The target was a bacterial DUF1499 domain-containing protein.

Target sequence: MGLFSGSRPEGIGSRDGRLAPCKRTPNCVSSQADADKDAGHYVAPIRIEGRARDVWMALRSVLRSMPRVRLVTEGENYLHAECASRIMGFVDDAEFLLDEKARVIHVRSASRLGKSDFGVNRARAESIRSRLAAMTR

Starting nanobody: QVQLQESGGGLVQAGGSLRLSCAGSGRTSRILIMAWFRQAPGKEREFVSSILTLEDITVYRDSVKGRFTIARDNAANAVYLQMNSLKPEDTAVYYCAAEDPLLDEAYWGQGTQVTVSS

A model of the two together, with the target as the first chain:
Amino acid sequence: MGLFSGSRPEGIGSRDGRLAPCKRTPNCVSSQADADKDAGHYVAPIRIEGRARDVWMALRSVLRSMPRVRLVTEGENYLHAECASRIMGFVDDAEFLLDEKARVIHVRSASRLGKSDFGVNRARAESIRSRLAAMTR
Amino acid sequence: QVQLQESGGGLVQAGGSLRLSCAGSGRTSRILIMAWFRQAPGKEREFVSSILTLEDITVYRDSVKGRFTIARDNAANAVYLQMNSLKPEDTAVYYCAAEDPLLDEAYWGQGTQVTVSS
């Protein structure tokens, strides 16, 4: 996707209903972070309204429509996308985990390099939430 | 929004050195990444090196590793590219670039010519 996609971090994927935790650096958001004790990393999960599989399919469509976003793993309840910077070789990883029982899609978005992202990973998560909401109307 | 100005290009013999500078002005407080690209005649623009402006983490194209060094000048709000052991294949117009990640915008300088003679 980007000029320097690099190696994927080892923690990519889901395990026992959880995405990898964020490292201590602020360039990561996760809906499975502790909203009270780890608010800097916390982002609300995407709430499912309507049929879970319809929302899941819509999420795939949103990701495919976004510039410089490439779906690299498409599982039944898990998605991983690489999100490339506009002109650089930097990659963020966006991951989504469907939790049908809890009626949410968990999200994690994290940069591979650096410590600060100026809020880009949070902005990505919120943009996807907004785009999904627009599609379910 | 952000304006970038390159300087330091010129003609040098193979094995020589040049130092390029890129000064930024305007709304530079949100620039996460600054980079150098180059474009030789008839070829696509290609990545050379980048630096994360807050952490000084650097990335290099493989063909320039060990010869080129990107560094940031905090006081001048600028970056530079030290180019050593230059080869004729390094001949290109070198462009400075920057990204504003929140606005998803990219900015380019006008370019500076580097010519390496054999």

All structures and binding changes came from a model's assessment of each variant's interface; none was measured.

## Mutant 1

The CDR2 swaps p.Leu54Ile/p.Glu55Tyr reduced predicted binding relative to the starting nanobody. Binder Leu54 had rested against target Phe118, while binder Glu55 had hydrogen-bonded to the backbone of target Lys115 and Ser116. Tyrosine may have disrupted those bonds, but the mutant could not be placed reliably.

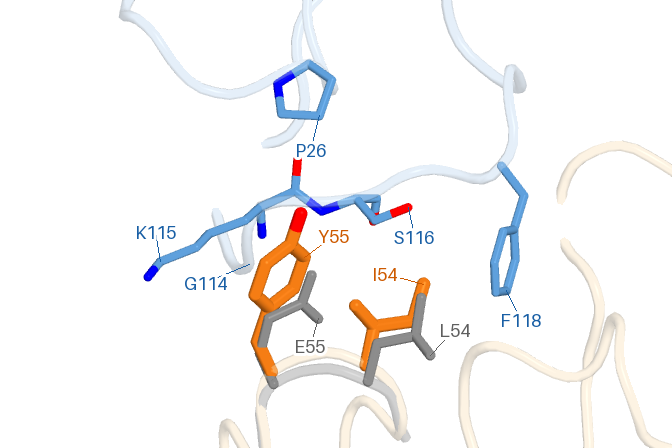
The swaps p.Leu54Ile/p.Glu55Tyr are overlaid on the earlier pose (old side chains gray, new orange) near target Lys115, Ser116 and Phe118 (blue). Dashes in these pictures mark polar contacts in a single prediction; the text counts only contacts that most of the models share.

## Mutant 2

With p.Pro101Thr/p.Asp104Trp in CDR3, the modelled interface deteriorated. Binder Pro101 had touched target Val120, and binder Asp104 had formed salt bridges with target Arg68 and Arg86. The new pose was uncertain, but uncharged tryptophan could not have kept those bridges.

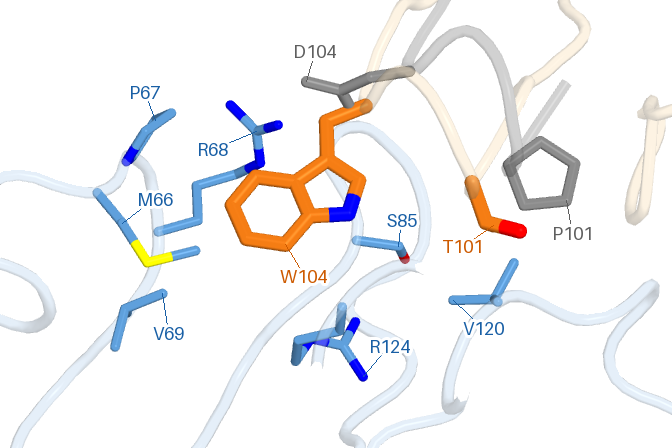
The swaps p.Pro101Thr/p.Asp104Trp are shown with target Arg68, Ser85 and Val120.

## Mutant 3

Predicted binding was reduced by p.Leu102Phe/p.Asp104Ser in CDR3. The pair enlarged binder Leu102, which had contacted target Phe118 and Val120, and removed the charge facing the target arginines. Either could have mattered; no dependable pose emerged.

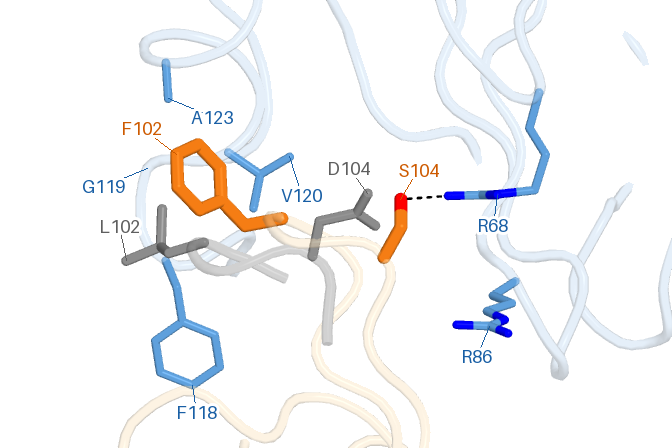
Target Arg68, Arg86, Phe118 and Val120 accompany p.Leu102Phe/p.Asp104Ser.

## Mutant 4

Combining p.Leu32Phe/p.Leu102Gly, in CDR1 and CDR3, reduced predicted binding. Both binder leucines had lain against target Phe118. Glycine probably sacrificed hydrophobic contact and phenylalanine may have crowded the site, although the new arrangement was unresolved.

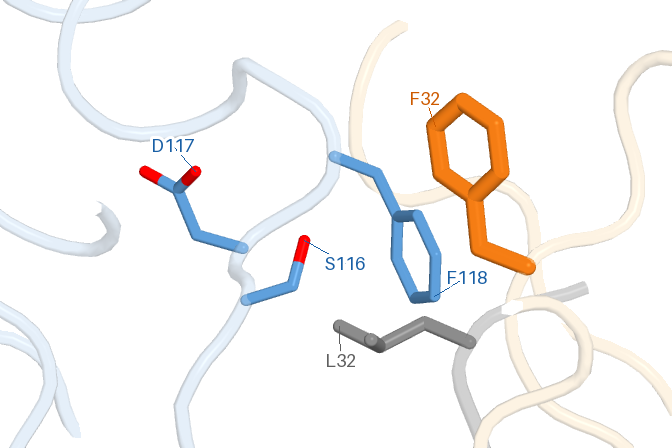
The swap p.Leu32Phe is shown near target Asp117 and Phe118.

## Mutant 5

The modelled interface deteriorated with p.Ile33Tyr/p.Glu55Tyr, leaving the starting nanobody as the running best. Binder Ile33 in CDR1 had met target Met88 and Phe90, a nonpolar patch that may not have suited a larger, hydroxyl-bearing ring. The hydrogen-bonding carboxylate of binder Glu55 was also removed. The new contacts could not be established.

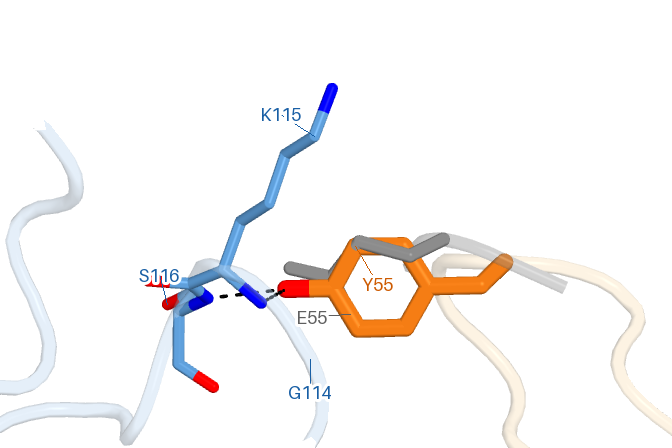
Target Gly114, Lys115 and Ser116 are drawn beside p.Glu55Tyr.

## Mutant 6

The swaps p.Leu32Ser/p.Pro101Leu improved predicted binding and were carried forward. In CDR1, Ser32 retained contact with target Phe118. In CDR3, Leu101 met target Ser85, whereas proline had met target Val120, and binder Asp104 gained a backbone hydrogen bond to target Arg86. Removing the rigid proline may have let the loop settle, although neither swap was tested alone.

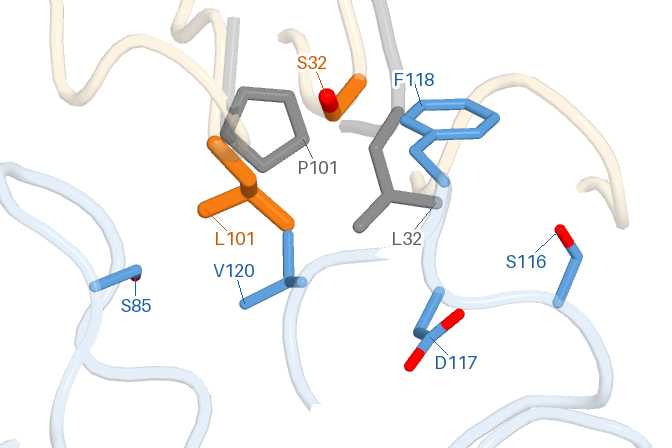
The swaps p.Leu32Ser/p.Pro101Leu appear with target Ser85, Phe118 and Val120.

## Mutant 7

Against the new running best, p.Ser50Leu/p.Glu55Ala in CDR2 reduced predicted binding and was discarded. Binder Leu50 touched target Phe4, as serine had. Binder Ala55 lost glutamate's hydrogen bonds to the backbone of target Lys115 and Ser116, a plausible cost, although the contacts of binder Glu99 also shifted.

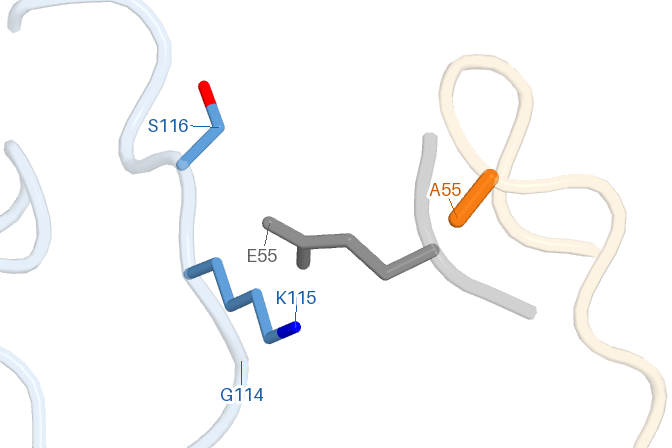
The swap p.Glu55Ala is shown beside target Gly114, Lys115 and Ser116.

## Mutant 8

The modelled interface improved with p.Leu52Met/p.Ala106Gly, which became the running best. In CDR2, Leu52 had only grazed target Gly114 and Ser116, whereas flexible methionine reached target Phe118. Binder Glu99 also gained a hydrogen bond to target Ser85. These gains apparently outweighed the looser contact of CDR3 Gly106 with target Arg86 and Ile87, and of binder Glu55 with target Gly114 and Lys115.

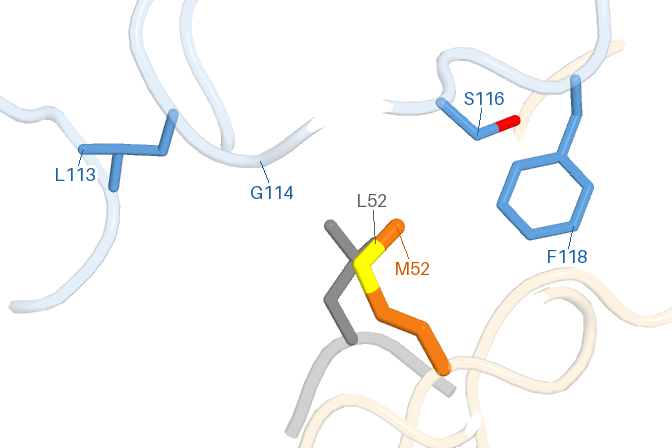
Target Gly114, Ser116 and Phe118 are drawn around p.Leu52Met.

## Mutant 9

Predicted binding was improved by p.Leu54Thr/p.Glu55Asp, and both CDR2 swaps were kept. Binder Thr54 preserved the contact with target Phe118. Binder Glu55 had become marginal, and the shorter aspartate made no lasting contact. Binder Leu102 newly touched target Gly119, but the contacts offered little further explanation.

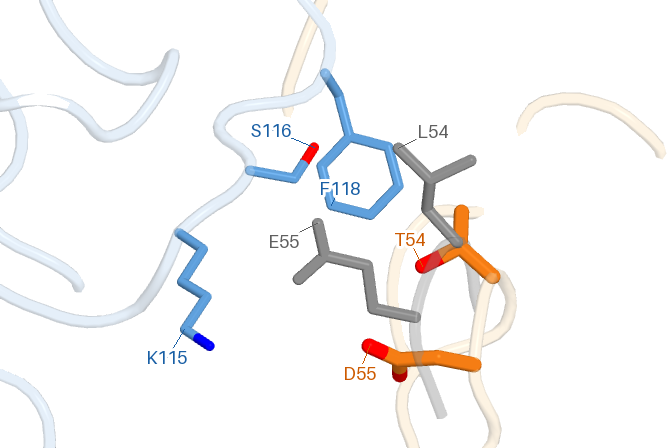
The swaps p.Leu54Thr/p.Glu55Asp appear near target Lys115, Ser116 and Phe118.

## Mutant 10

The CDR3 pair p.Glu99Asp/p.Leu102Ile greatly reduced predicted binding and was dropped. Binder Glu99 had hydrogen-bonded to target Ser85 and the backbone of target Arg86, Ile87 and Met88; aspartate may have been too short for this network. Isoleucine's branching could also have disturbed the fit of binder residue 102 against target Gly119 and Val120. No reliable pose distinguished these possibilities.

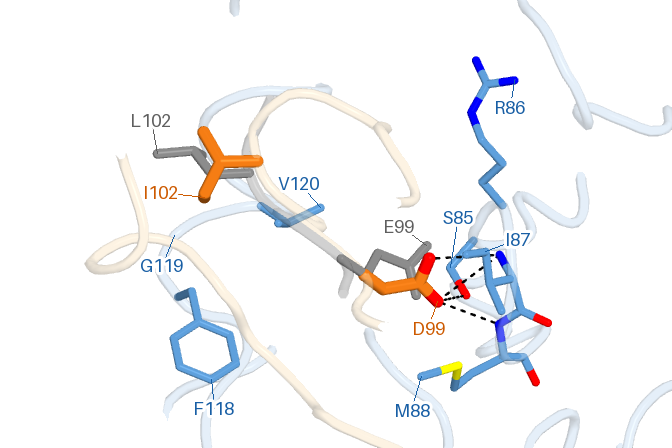
Target Ser85 through Met88, Gly119 and Val120 accompany p.Glu99Asp/p.Leu102Ile.

## Mutant 11

With p.Ser32Ile/p.Gly106Ala, the modelled interface deteriorated sharply, and the running best stood. Binder Ser32 had contacted target Phe118, while binder Gly106 had skimmed target Arg86 and Ile87. Added bulk at either site may have been unfavorable, but the resulting geometry was uncertain.

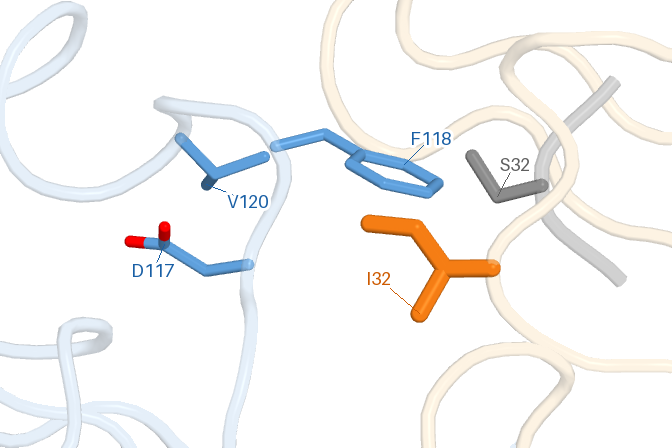
The swap p.Ser32Ile is shown with target Asp117, Phe118 and Val120.

## Mutant 12

Predicted binding was greatly reduced by p.Arg30Ser/p.Ser32Phe in CDR1, and neither swap was kept. Binder Ser30 reached target Phe118, where arginine had made no stable contact, and binder Phe32 added target Phe90 to its contact with Phe118. However, binder Met52 and Leu101 both lost target Phe118, suggesting that the new ring displaced better partners.

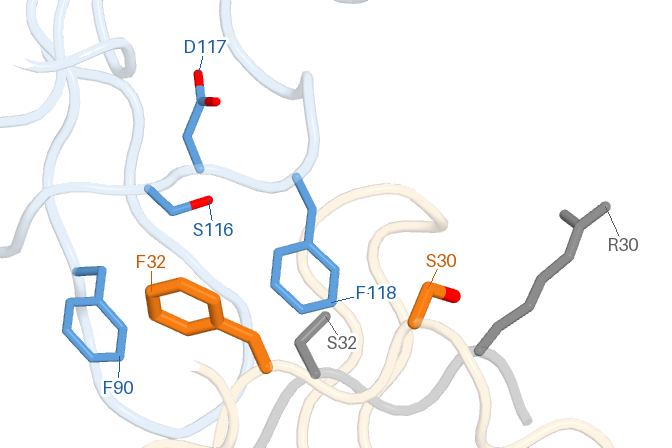
Target Phe90 and Phe118 are drawn with p.Arg30Ser/p.Ser32Phe.

## Mutant 13

The swaps p.Ser32Lys/p.Val59Ala strongly reduced predicted binding and were discarded. Binder Lys32 still touched target Phe118, and Ala59 in CDR2 still touched target Phe4, while binder Leu102 lost target Gly119. These modest differences did not explain so large a decline.

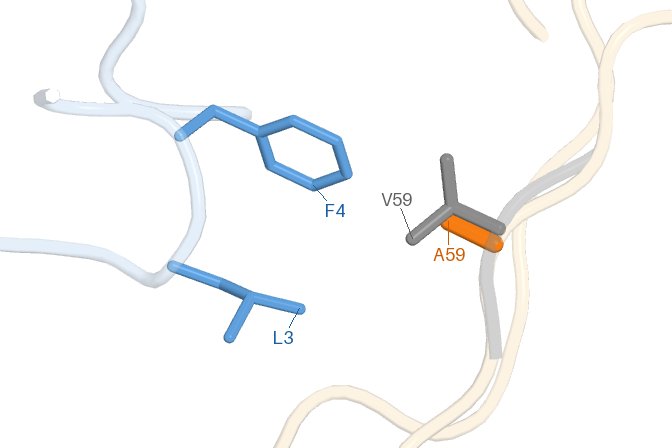
The swap p.Val59Ala appears beside target Leu3 and Phe4.

## Mutant 14

The modelled interface improved with p.Arg30Thr/p.Leu101Phe, giving a new running best. Binder residue 30 made no persistent target contact before or after. Binder Phe101 kept leucine's contacts with target Phe90 and Phe118 and added target Ser85. Aromatic packing was a plausible explanation, although that swap was not isolated.

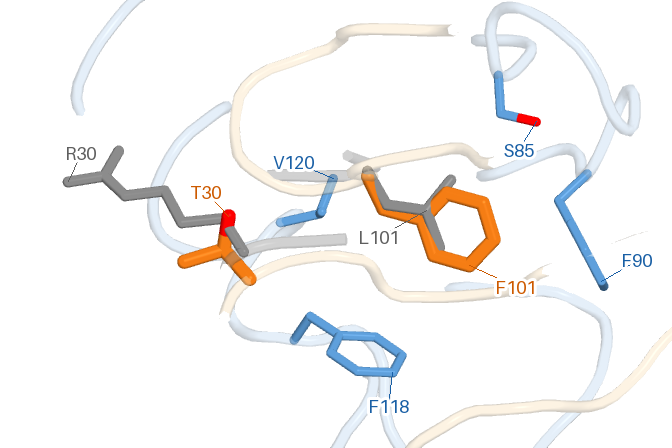
The swaps p.Arg30Thr/p.Leu101Phe are shown with target Ser85, Phe90 and Phe118.

## Mutant 15

With p.Ser50Asp/p.Gly106Ala, predicted binding was greatly reduced, and the pair was dropped. Previously glancing contacts became closer: binder Asp50 met target Phe4 and Met88, and binder Ala106 met target Arg86 and Ile87. Placing a charge against nonpolar side chains may have been costly, as may the lost contact between binder Ala97 and target Ile87.

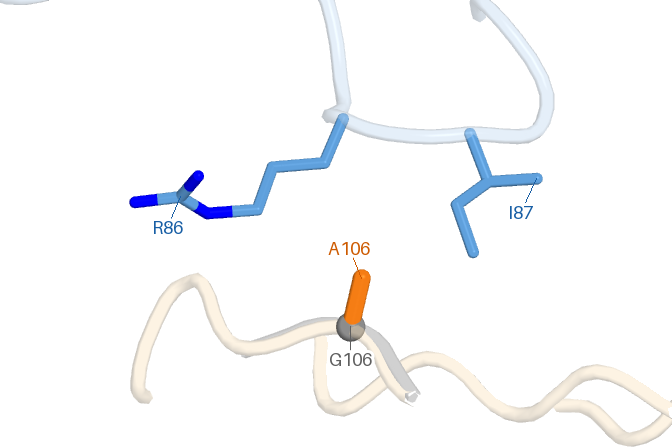
Target Arg86 and Ile87 are drawn beside p.Gly106Ala.

## Final design and target preferences

Mutant 14 was best overall, with predicted binding greatly improved over the start. It carried p.Arg30Thr/p.Leu32Ser/p.Leu52Met/p.Leu54Thr/p.Glu55Asp/p.Pro101Phe/p.Ala106Gly.

Final sequence: QVQLQESGGGLVQAGGSLRLSCAGSGRTSTISIMAWFRQAPGKEREFVSSIMTTDDITVYRDSVKGRFTIARDNAANAVYLQMNSLKPEDTAVYYCAAEDFLLDEGYWGQGTQVTVSS

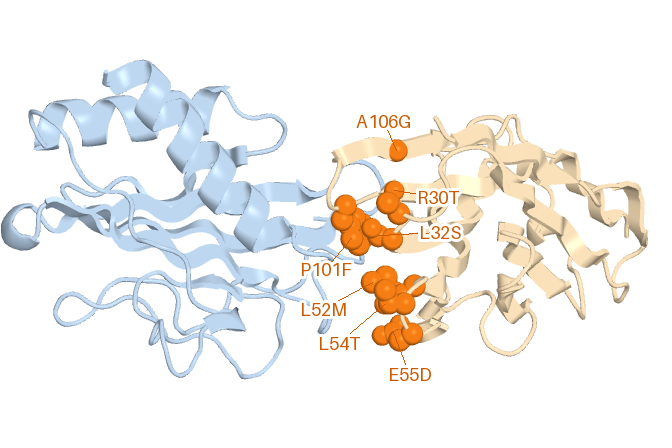
The final complex is shown with the target pale blue, the binder pale orange and side chains differing from the start as orange spheres.

The predictions favored two acidic anchors in CDR3: Glu99, long enough to hydrogen-bond along target Ser85 through Met88, and Asp104, paired with target Arg68 and Arg86. Hydrophobic binder residues Ile33, Ala35, Phe37, Phe47, Val59, Ala97 and Trp108 covered target Leu3, Phe4, Ile87, Met88 and Phe90. Target Phe118 was best surrounded by binder residues of mixed size: small Ser32 and Thr54, flexible Met52 and aromatic Phe101. Binder Leu102 covered target Val120.

Because swaps came in pairs, individual preferences remained inferences. On the binder, the predictions favored avoiding bulky residues at position 32, leucine or aspartate at 50, tyrosine at 55, a return to alanine at 106, a shorter acid at 99 and loss of the negative charge at 104.